Biochemist: The target is a HicA family toxin from a type II toxin-antitoxin system of Bradyrhizobium, and the binder is an antibody Fv.

Target: MSQIDKLKDSFGDCRGTYRYRDFERLITAMGFAQLRAGKTGGSRRKFMHGMTKSMIFLDEPHDGEMRPAMVRRLQEQLENLGLL

Starting binder: VH: QVQLVQSGAEVKKPGASVKVSCKASGYTSTSYYMHWVRQAPGQGLEWMGTINIRRGKANYAQKFQGRVSMTRDTSTSTVYMELSSLRYEDTAVYYCARQGSPSDGGYGSFFLLPLAYWGQGTLVTVSS VL: QSVLTQPASVSGSPGQSITISCTGTSSDVGLLDYISWYQQHPGKAPKLMIYEVSKRPSGVSSRFSGSKSGNTASLTISGLQAEDEADYYCFSMFNVANAVFGGGTKLTVL

In silico complex, binder last:
Amino acid sequence: MSQIDKLKDSFGDCRGTYRYRDFERLITAMGFAQLRAGKTGGSRRKFMHGMTKSMIFLDEPHDGEMRPAMVRRLQEQLENLGLL
Amino acid sequence: QVQLVQSGAEVKKPGASVKVSCKASGYTSTSYYMHWVRQAPGQGLEWMGTINIRRGKANYAQKFQGRVSMTRDTSTSTVYMELSSLRYEDTAVYYCARQGSPSDGGYGSFFLLPLAYWGQGTLVTVSS
Amino acid sequence: QSVLTQPASVSGSPGQSITISCTGTSSDVGLLDYISWYQQHPGKAPKLMIYEVSKRPSGVSSRFSGSKSGNTASLTISGLQAEDEADYYCFSMFNVANAVFGGGTKLTVL
């Protein structure tokens, strides 16, 4: 089973918090790239899927752990795109 | 090797239902969508819908809303498509198809749901 | 009916290049961003030839290439061979609720 398959399973099955670094690896493997914003600072992150042009917006968590509500929102978003 | 093996051909009368199975092998993940595509004799391919294996949530083409049901049994790695209120125009070969992934060695990075693996097809004939 | 329009047939001679078009309607903006192409020989299941507009799966001949411009995606087959005679379908899926095949194109190798 590939690394992306394992990441898809772990994020897809997650019901609590999730490590931001692992999420970033997952969506990068799915084809998202972080956008270089003209403004900097803070925890805000933007990712765009190179093919679909779909956008992901989130604040990078201070402790590196994404909260359950954010996890559920992103799970639903990725599922609606057929990526998860 | 990913393999999709479908149930055998069926003959049904108008108004009946048919349930076609698609058994997957060669992988253990539930992170894939399974699609159903049909093809009437001499006609083109028609997408019917997709099911998320992990969640069991299906999404159907509008044409089939109300008549199609897609389910899965993760314990047997099998997906089902049931089409009800059959009409003569439902005579077709029904295919299951799974999206590809980088783990398959041949498809690099995948975006939305390319149909990389196909079952052999199941002929459903609707006749009196 | 079909959101993706293909010619019913195209033909070419061995060694030539041919192009099969797949045109979307303006109401389906972005439909072509996710184009994949399938080859189907008689009595066989379809085979994925091109995905993400222009990417080729491992094991598919480099004679097959894909592109898009404006509201039209194209599959190009160079160095046409007898075995390329088949039906070809474009397909787009931009979310789990919106997927469509083109009507199909019969390629004849003369």

Where is the site?

Structural biologist: It spans the target's helical residues from Ile4 to Asp13, a patch around Met51 and Thr52, and the C-terminal stretch from Arg72 to Leu84. Binder residues always carry VH or VL here, and numbering is sequential along each chain. None of these binders has been made or assayed; structures and outcomes alike are computed.

Biochemist: VH Ser31 hydrogen-bonds to the target's Lys8 and Asp9, and VH Tyr33 to the backbones of Glu79 and Leu84. What affinity change is expected with valine in place of VH Ser31 and tryptophan in place of VH Tyr33?

Structural biologist: None to speak of, so the parent sequence stays. Valine keeps the backbone bond to Lys8 and trades the Asp9 bonds for packing against Leu84. Tryptophan lies against Glu79 and Gly82, still bonding to Leu84. New packing may offset the lost hydrogen bonds.

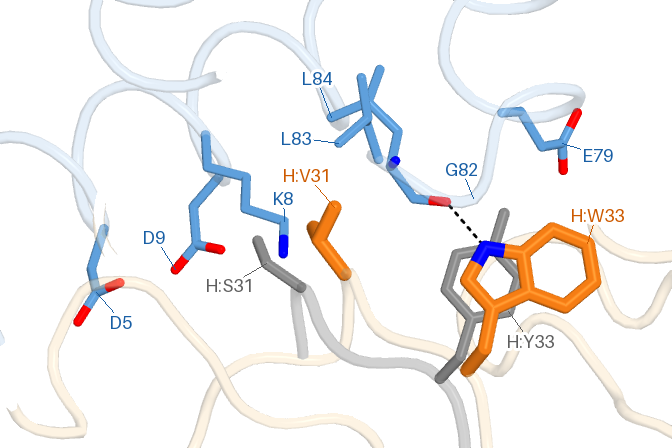
Valine in place of VH Ser31 and tryptophan in place of VH Tyr33, with old side chains gray, new ones orange, and target residues including Lys8, Asp9, Glu79 and Leu84 blue. These views use one predicted model apiece and draw its polar contacts as dashes; some don't hold up in repeat predictions, and the text doesn't count them.

Biochemist: VH Arg54 forms salt bridges with Asp9 and Asp13 and rests on Gly12. Is predicted binding worse or better with proline in its place?

Structural biologist: Worse. No reliable bound arrangement emerges, but proline cannot pair with those acids and may also distort the loop.

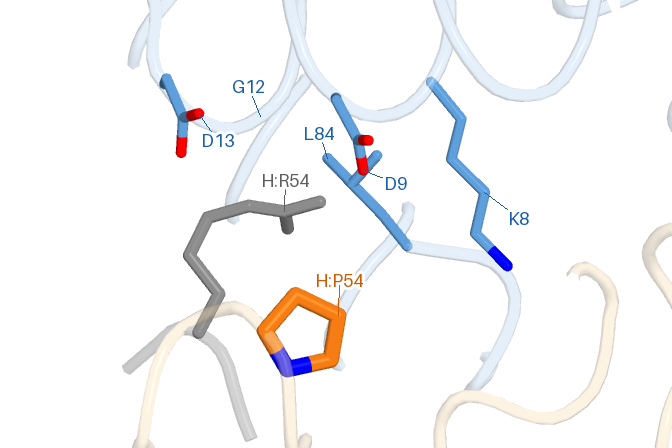
Proline in place of VH Arg54, with target Asp9, Gly12 and Asp13.

Biochemist: Besides bonding to the Glu79 and Leu84 backbones, VH Tyr33 sits against Gly82. Does histidine in its place leave predicted binding unchanged?

Structural biologist: No, it goes up, and this design becomes the parent sequence. Histidine keeps only the Gly82 contact, while VH Gln99 gains a hydrogen bond to that glycine's backbone. A smaller ring may let the target's tail settle more comfortably.

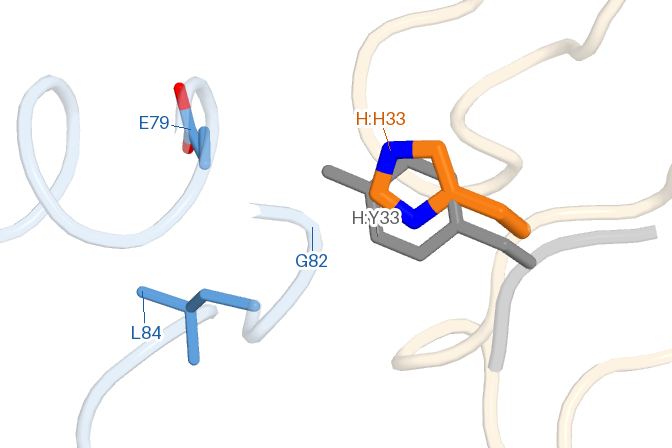
Histidine in place of VH Tyr33, with target Glu79, Gly82 and Leu84.

Biochemist: VH Ser29 hydrogen-bonds to Asp9. True or false: aspartate in place of VH Ser29 strengthens predicted binding.

Structural biologist: False; it gets far weaker. The modelled complex is uncertain, but a carboxylate would probably repel Asp9 where the hydroxyl can donate a bond.

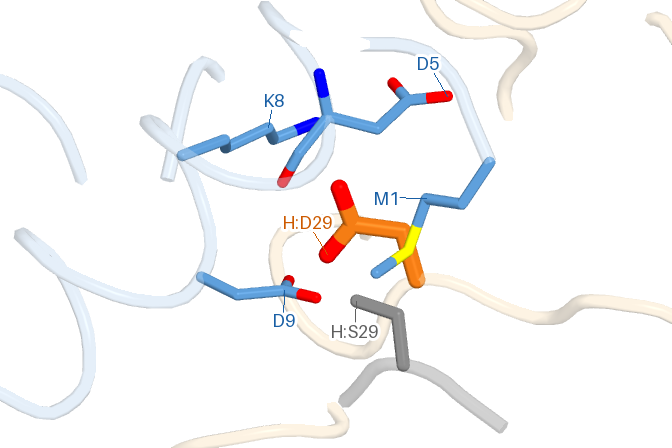
Aspartate in place of VH Ser29, laid onto the earlier design's pose, with target Asp5, Lys8 and Asp9.

Biochemist: VH Gln99 has that bond to the Gly82 backbone. What is the expected affinity change with serine in its place?

Structural biologist: A large decrease, with no dependable placement of the binder. Serine is probably too short to reach the same backbone.

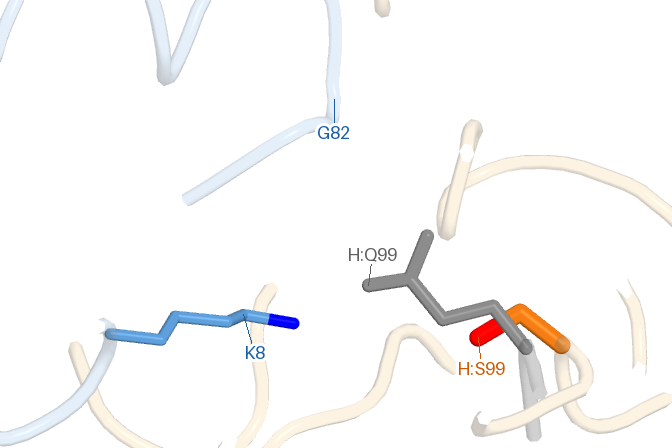
Serine in place of VH Gln99, with target Lys8 and Gly82.

Biochemist: VH Tyr32 grazes Asp5 and Lys8, and VH Phe111 lies against Thr52 and Leu81. Is modelled binding worse or better with glycine in place of VH Tyr32 and methionine in place of VH Phe111?

Structural biologist: Neither; it is about unchanged, and the swaps are dropped. Glycine just brushes Leu84, methionine finds no lasting contact, and VH Arg54 regains a salt bridge to Asp9. Either the rings contribute little, or gains elsewhere cover their loss.

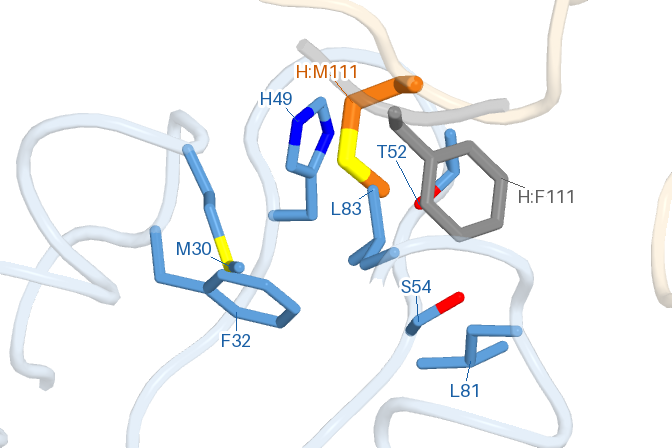
Methionine in place of VH Phe111, with target residues including Met30, Thr52 and Leu81.

Biochemist: VH Tyr107 rests on Ile4 and Ala29, while VH Tyr32 still only skims Asp5 and Lys8. Does arginine in place of VH Tyr32, with threonine in place of VH Tyr107, leave predicted binding unchanged?

Structural biologist: No, it goes down. Arginine pairs with Asp9 but crowds the positive Lys8, and threonine has no stable partner. The binder shifts, and VH Ser29 and VH Ser31 lose their bonds to Asp9. Repulsion, lost aromatic packing or both could be responsible.

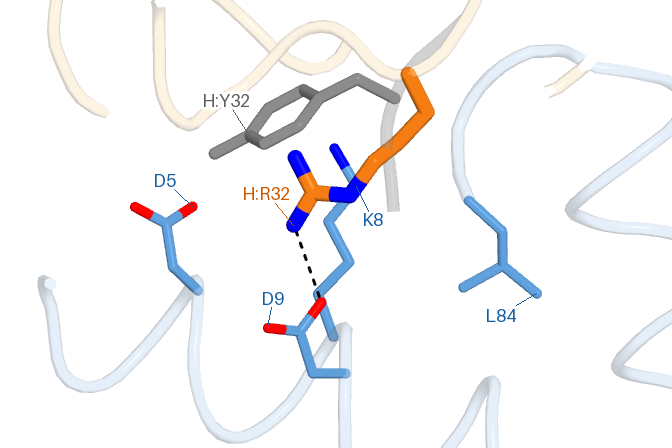
Arginine in place of VH Tyr32, with target Asp5, Lys8, Asp9 and Leu84.

Biochemist: In the parent sequence, VH Ser31 bonds to Lys8 and Asp9, and VH Arg55 forms a salt bridge with Glu79, close to the target's Arg72. True or false: aspartate in place of VH Ser31, with glycine in place of VH Arg55, strengthens computed binding.

Structural biologist: False; it gets much weaker, and the new contacts cannot be read reliably. An acid beside Asp9 and the loss of the Glu79 bridge are both plausible causes, which this design cannot separate.

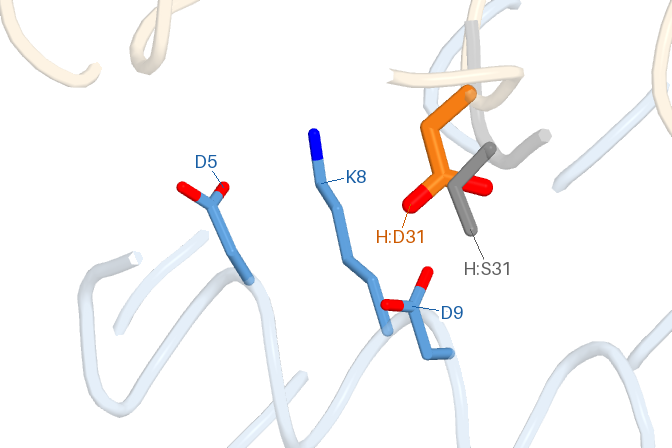
Aspartate in place of VH Ser31, with target Asp5, Lys8 and Asp9.

Biochemist: VH His33 sits against Gly82, and VL Asp33 scarcely reaches Met51. What affinity change is expected with asparagine in place of each?

Structural biologist: A large increase, giving a new parent sequence. VH Asn33 only brushes Gly82 and Leu84, while VL Asn33 settles against Met51. A neutral amide may be easier to bury beside methionine than a charge, and less bulk may suit the target's tail. These modest contact changes do not explain so large a gain, and neither swap can take sole credit.

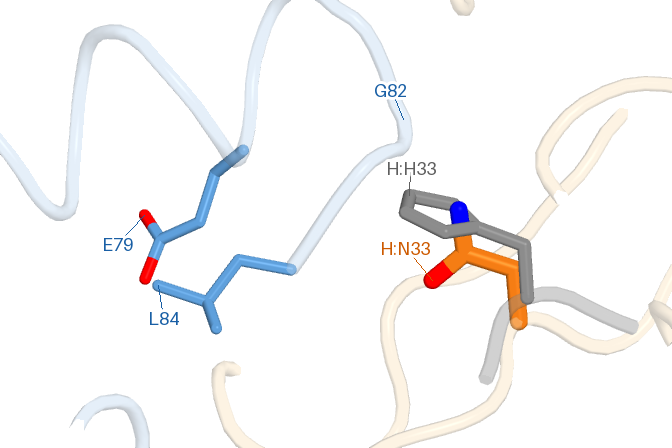
Asparagine in place of VH His33, with target Glu79, Gly82 and Leu84.

Biochemist: VH Tyr32 now hydrogen-bonds to Asp5, and VH Asn52 to the Leu84 backbone. Is predicted binding worse or better with phenylalanine in place of VH Tyr32 and proline in place of VH Asn52?

Structural biologist: Far worse, with no trustworthy model of the complex. Each swap removes a hydrogen-bond donor. The earlier design with glycine at VH 32 holds up, which casts suspicion on proline, though the background differs.

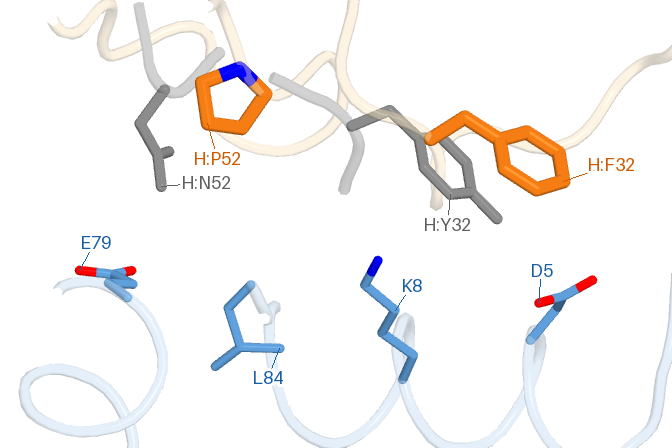
Proline in place of VH Asn52 and phenylalanine in place of VH Tyr32, with target Asp5, Lys8, Glu79 and Leu84.

Biochemist: VL Gly30 has no consistent contact, and VL Tyr34 leans on Thr52. Does arginine in place of VL Gly30, with isoleucine in place of VL Tyr34, leave computed binding unchanged?

Structural biologist: No, it goes up, and both swaps enter the parent sequence. Arginine grazes Thr52, isoleucine keeps the packing there, and VL Asn95 now meets Leu81. The light-chain loops may fit more closely, though each swap's share is unknown.

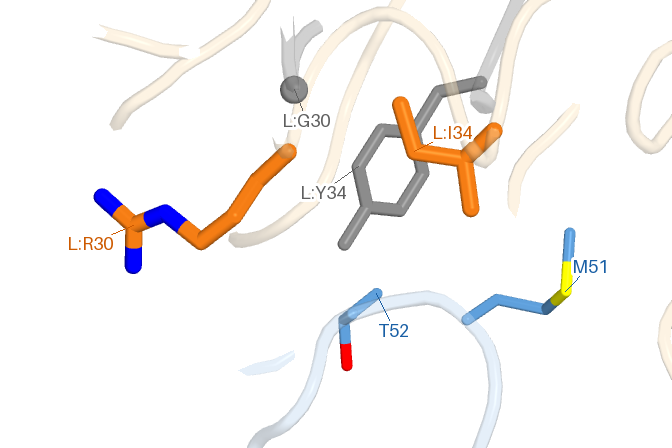
Isoleucine in place of VL Tyr34 and arginine in place of VL Gly30, with target Met51 and Thr52.

Biochemist: VH Asn52 still bonds to the Leu84 backbone. True or false: arginine in its place strengthens predicted binding.

Structural biologist: False; it gets weaker, even though arginine gains a salt bridge to Glu79 and a hydrogen bond to Asn80. This position loses its Leu84 bond, and VH Arg55 loses its packing against Glu79. The two arginines may be competing for one acid.

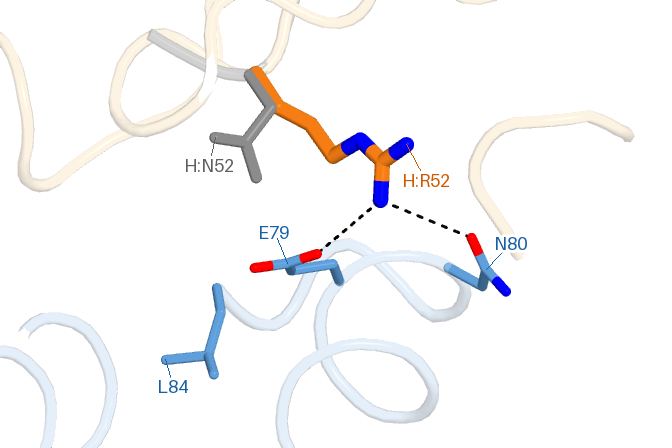
Arginine in place of VH Asn52, with target Glu79, Asn80 and Leu84.

Biochemist: VH Thr30 has no regular partner on the target, and VL Phe94 lightly touches Thr52 and Leu81. What is the expected affinity change with lysine in place of VH Thr30 and valine in place of VL Phe94?

Structural biologist: None to speak of, so neither is kept. Lysine forms a salt bridge with Asp13, valine just reaches Leu81, and VL Asn95 loses its packing there. Gain and loss may cancel, or the added bridge may be worth little.

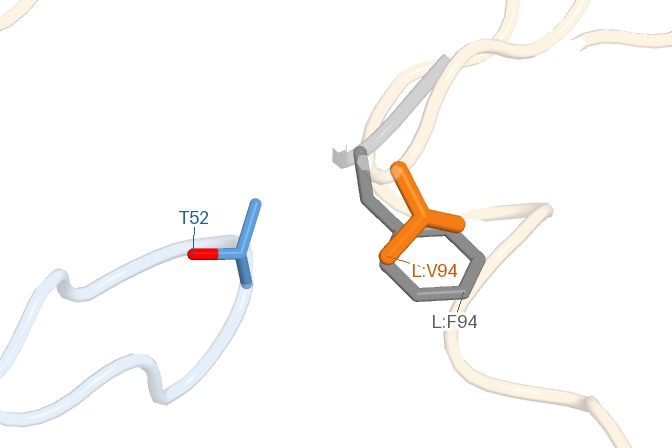
Valine in place of VL Phe94, with target Thr52.

Biochemist: VH Arg55, still near Arg72, pairs with Glu79 and hydrogen-bonds to Gln75, while VL Arg30 skims Thr52. Is modelled binding worse or better with valine in place of VH Arg55 and lysine in place of VL Arg30?

Structural biologist: Worse. Valine hardly reaches Glu79, and lysine brushes Thr52 and Lys53. Since lysine preserves the charge at a marginal contact, the lost bonds of VH Arg55 seem the likelier cause, though that swap is not isolated.

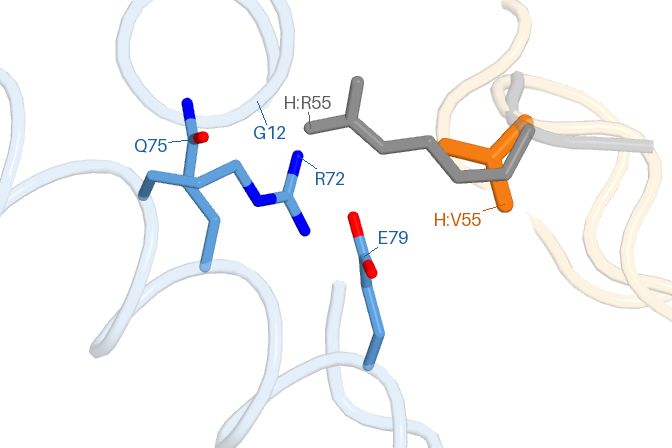
Valine in place of VH Arg55, with target Arg72, Gln75 and Glu79.

Biochemist: VH Ser31 bonds to Asp9 and, through its own backbone, to Lys8. Does histidine in its place leave predicted binding unchanged?

Structural biologist: Yes, essentially, so serine stays. Histidine keeps both bonds, lies against Asp9 and adds a bond to Asp13. That extra bond may only repay the cost of displacing water.

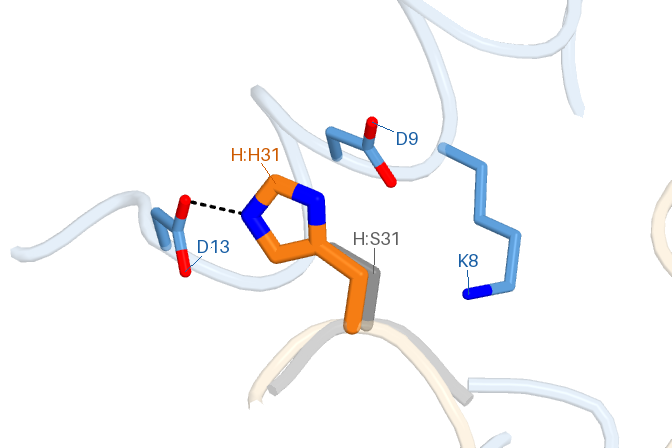
Histidine in place of VH Ser31, with target Lys8, Asp9 and Asp13.

Biochemist: Which design comes out best overall?

Structural biologist: The one with asparagine in place of both VH Tyr33 and VL Asp33, arginine in place of VL Gly30, and isoleucine in place of VL Tyr34. It is predicted to bind far better than the start, with a confidently modelled interface.

Its sequence: VH: QVQLVQSGAEVKKPGASVKVSCKASGYTSTSYNMHWVRQAPGQGLEWMGTINIRRGKANYAQKFQGRVSMTRDTSTSTVYMELSSLRYEDTAVYYCARQGSPSDGGYGSFFLLPLAYWGQGTLVTVSS VL: QSVLTQPASVSGSPGQSITISCTGTSSDVRLLNIISWYQQHPGKAPKLMIYEVSKRPSGVSSRFSGSKSGNTASLTISGLQAEDEADYYCFSMFNVANAVFGGGTKLTVL

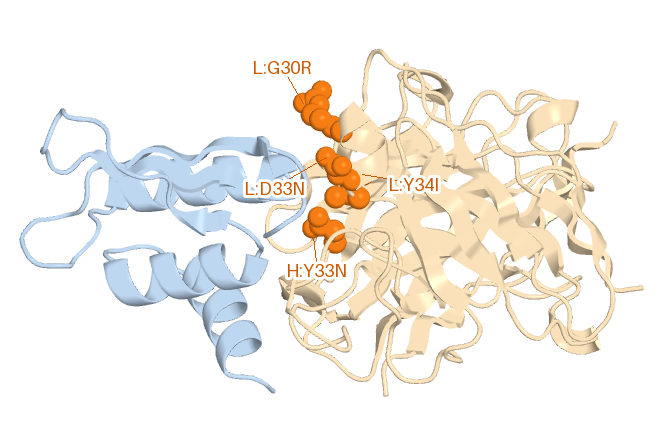
The whole final complex, with the target pale blue, the binder pale orange, and side chains that differ from the start as orange spheres.

Biochemist: So what does this target want from a binder?

Structural biologist: The predictions favor hydrogen-bond donors and well-placed positive charges facing its acids: VH Ser103 at Asp5, VH Ser31 at Asp9, VH Arg54 at Asp13 and VH Arg55 at Glu79. Along the tail's backbone they favor amides, with VH Gln99 reaching Gly82, VH Asn52 reaching Leu84, and something smaller than tyrosine at VH 33.

Nonpolar packing comes largely from the third VH loop, where VH Pro102, VH Phe110, VH Leu112 and VH Leu113 together cover Ile4, Lys8, Met30, His49 and Leu83, though no swap probes these positions. Around Met51 and Thr52, the favored combinations include neutral VL Asn33 and aliphatic VL Ile34, with VL Arg30 at the edge.

The predictions argue against an acid at VH 29, proline at VH 54, a short side chain at VH 99 and arginine at VH 52. Paired swaps also cast doubt on aspartate at VH 31, arginine at VH 32, proline at VH 52, and removing VH Arg55 or VH Tyr107. An extra salt bridge or hydrogen bond does not by itself ensure better predicted binding.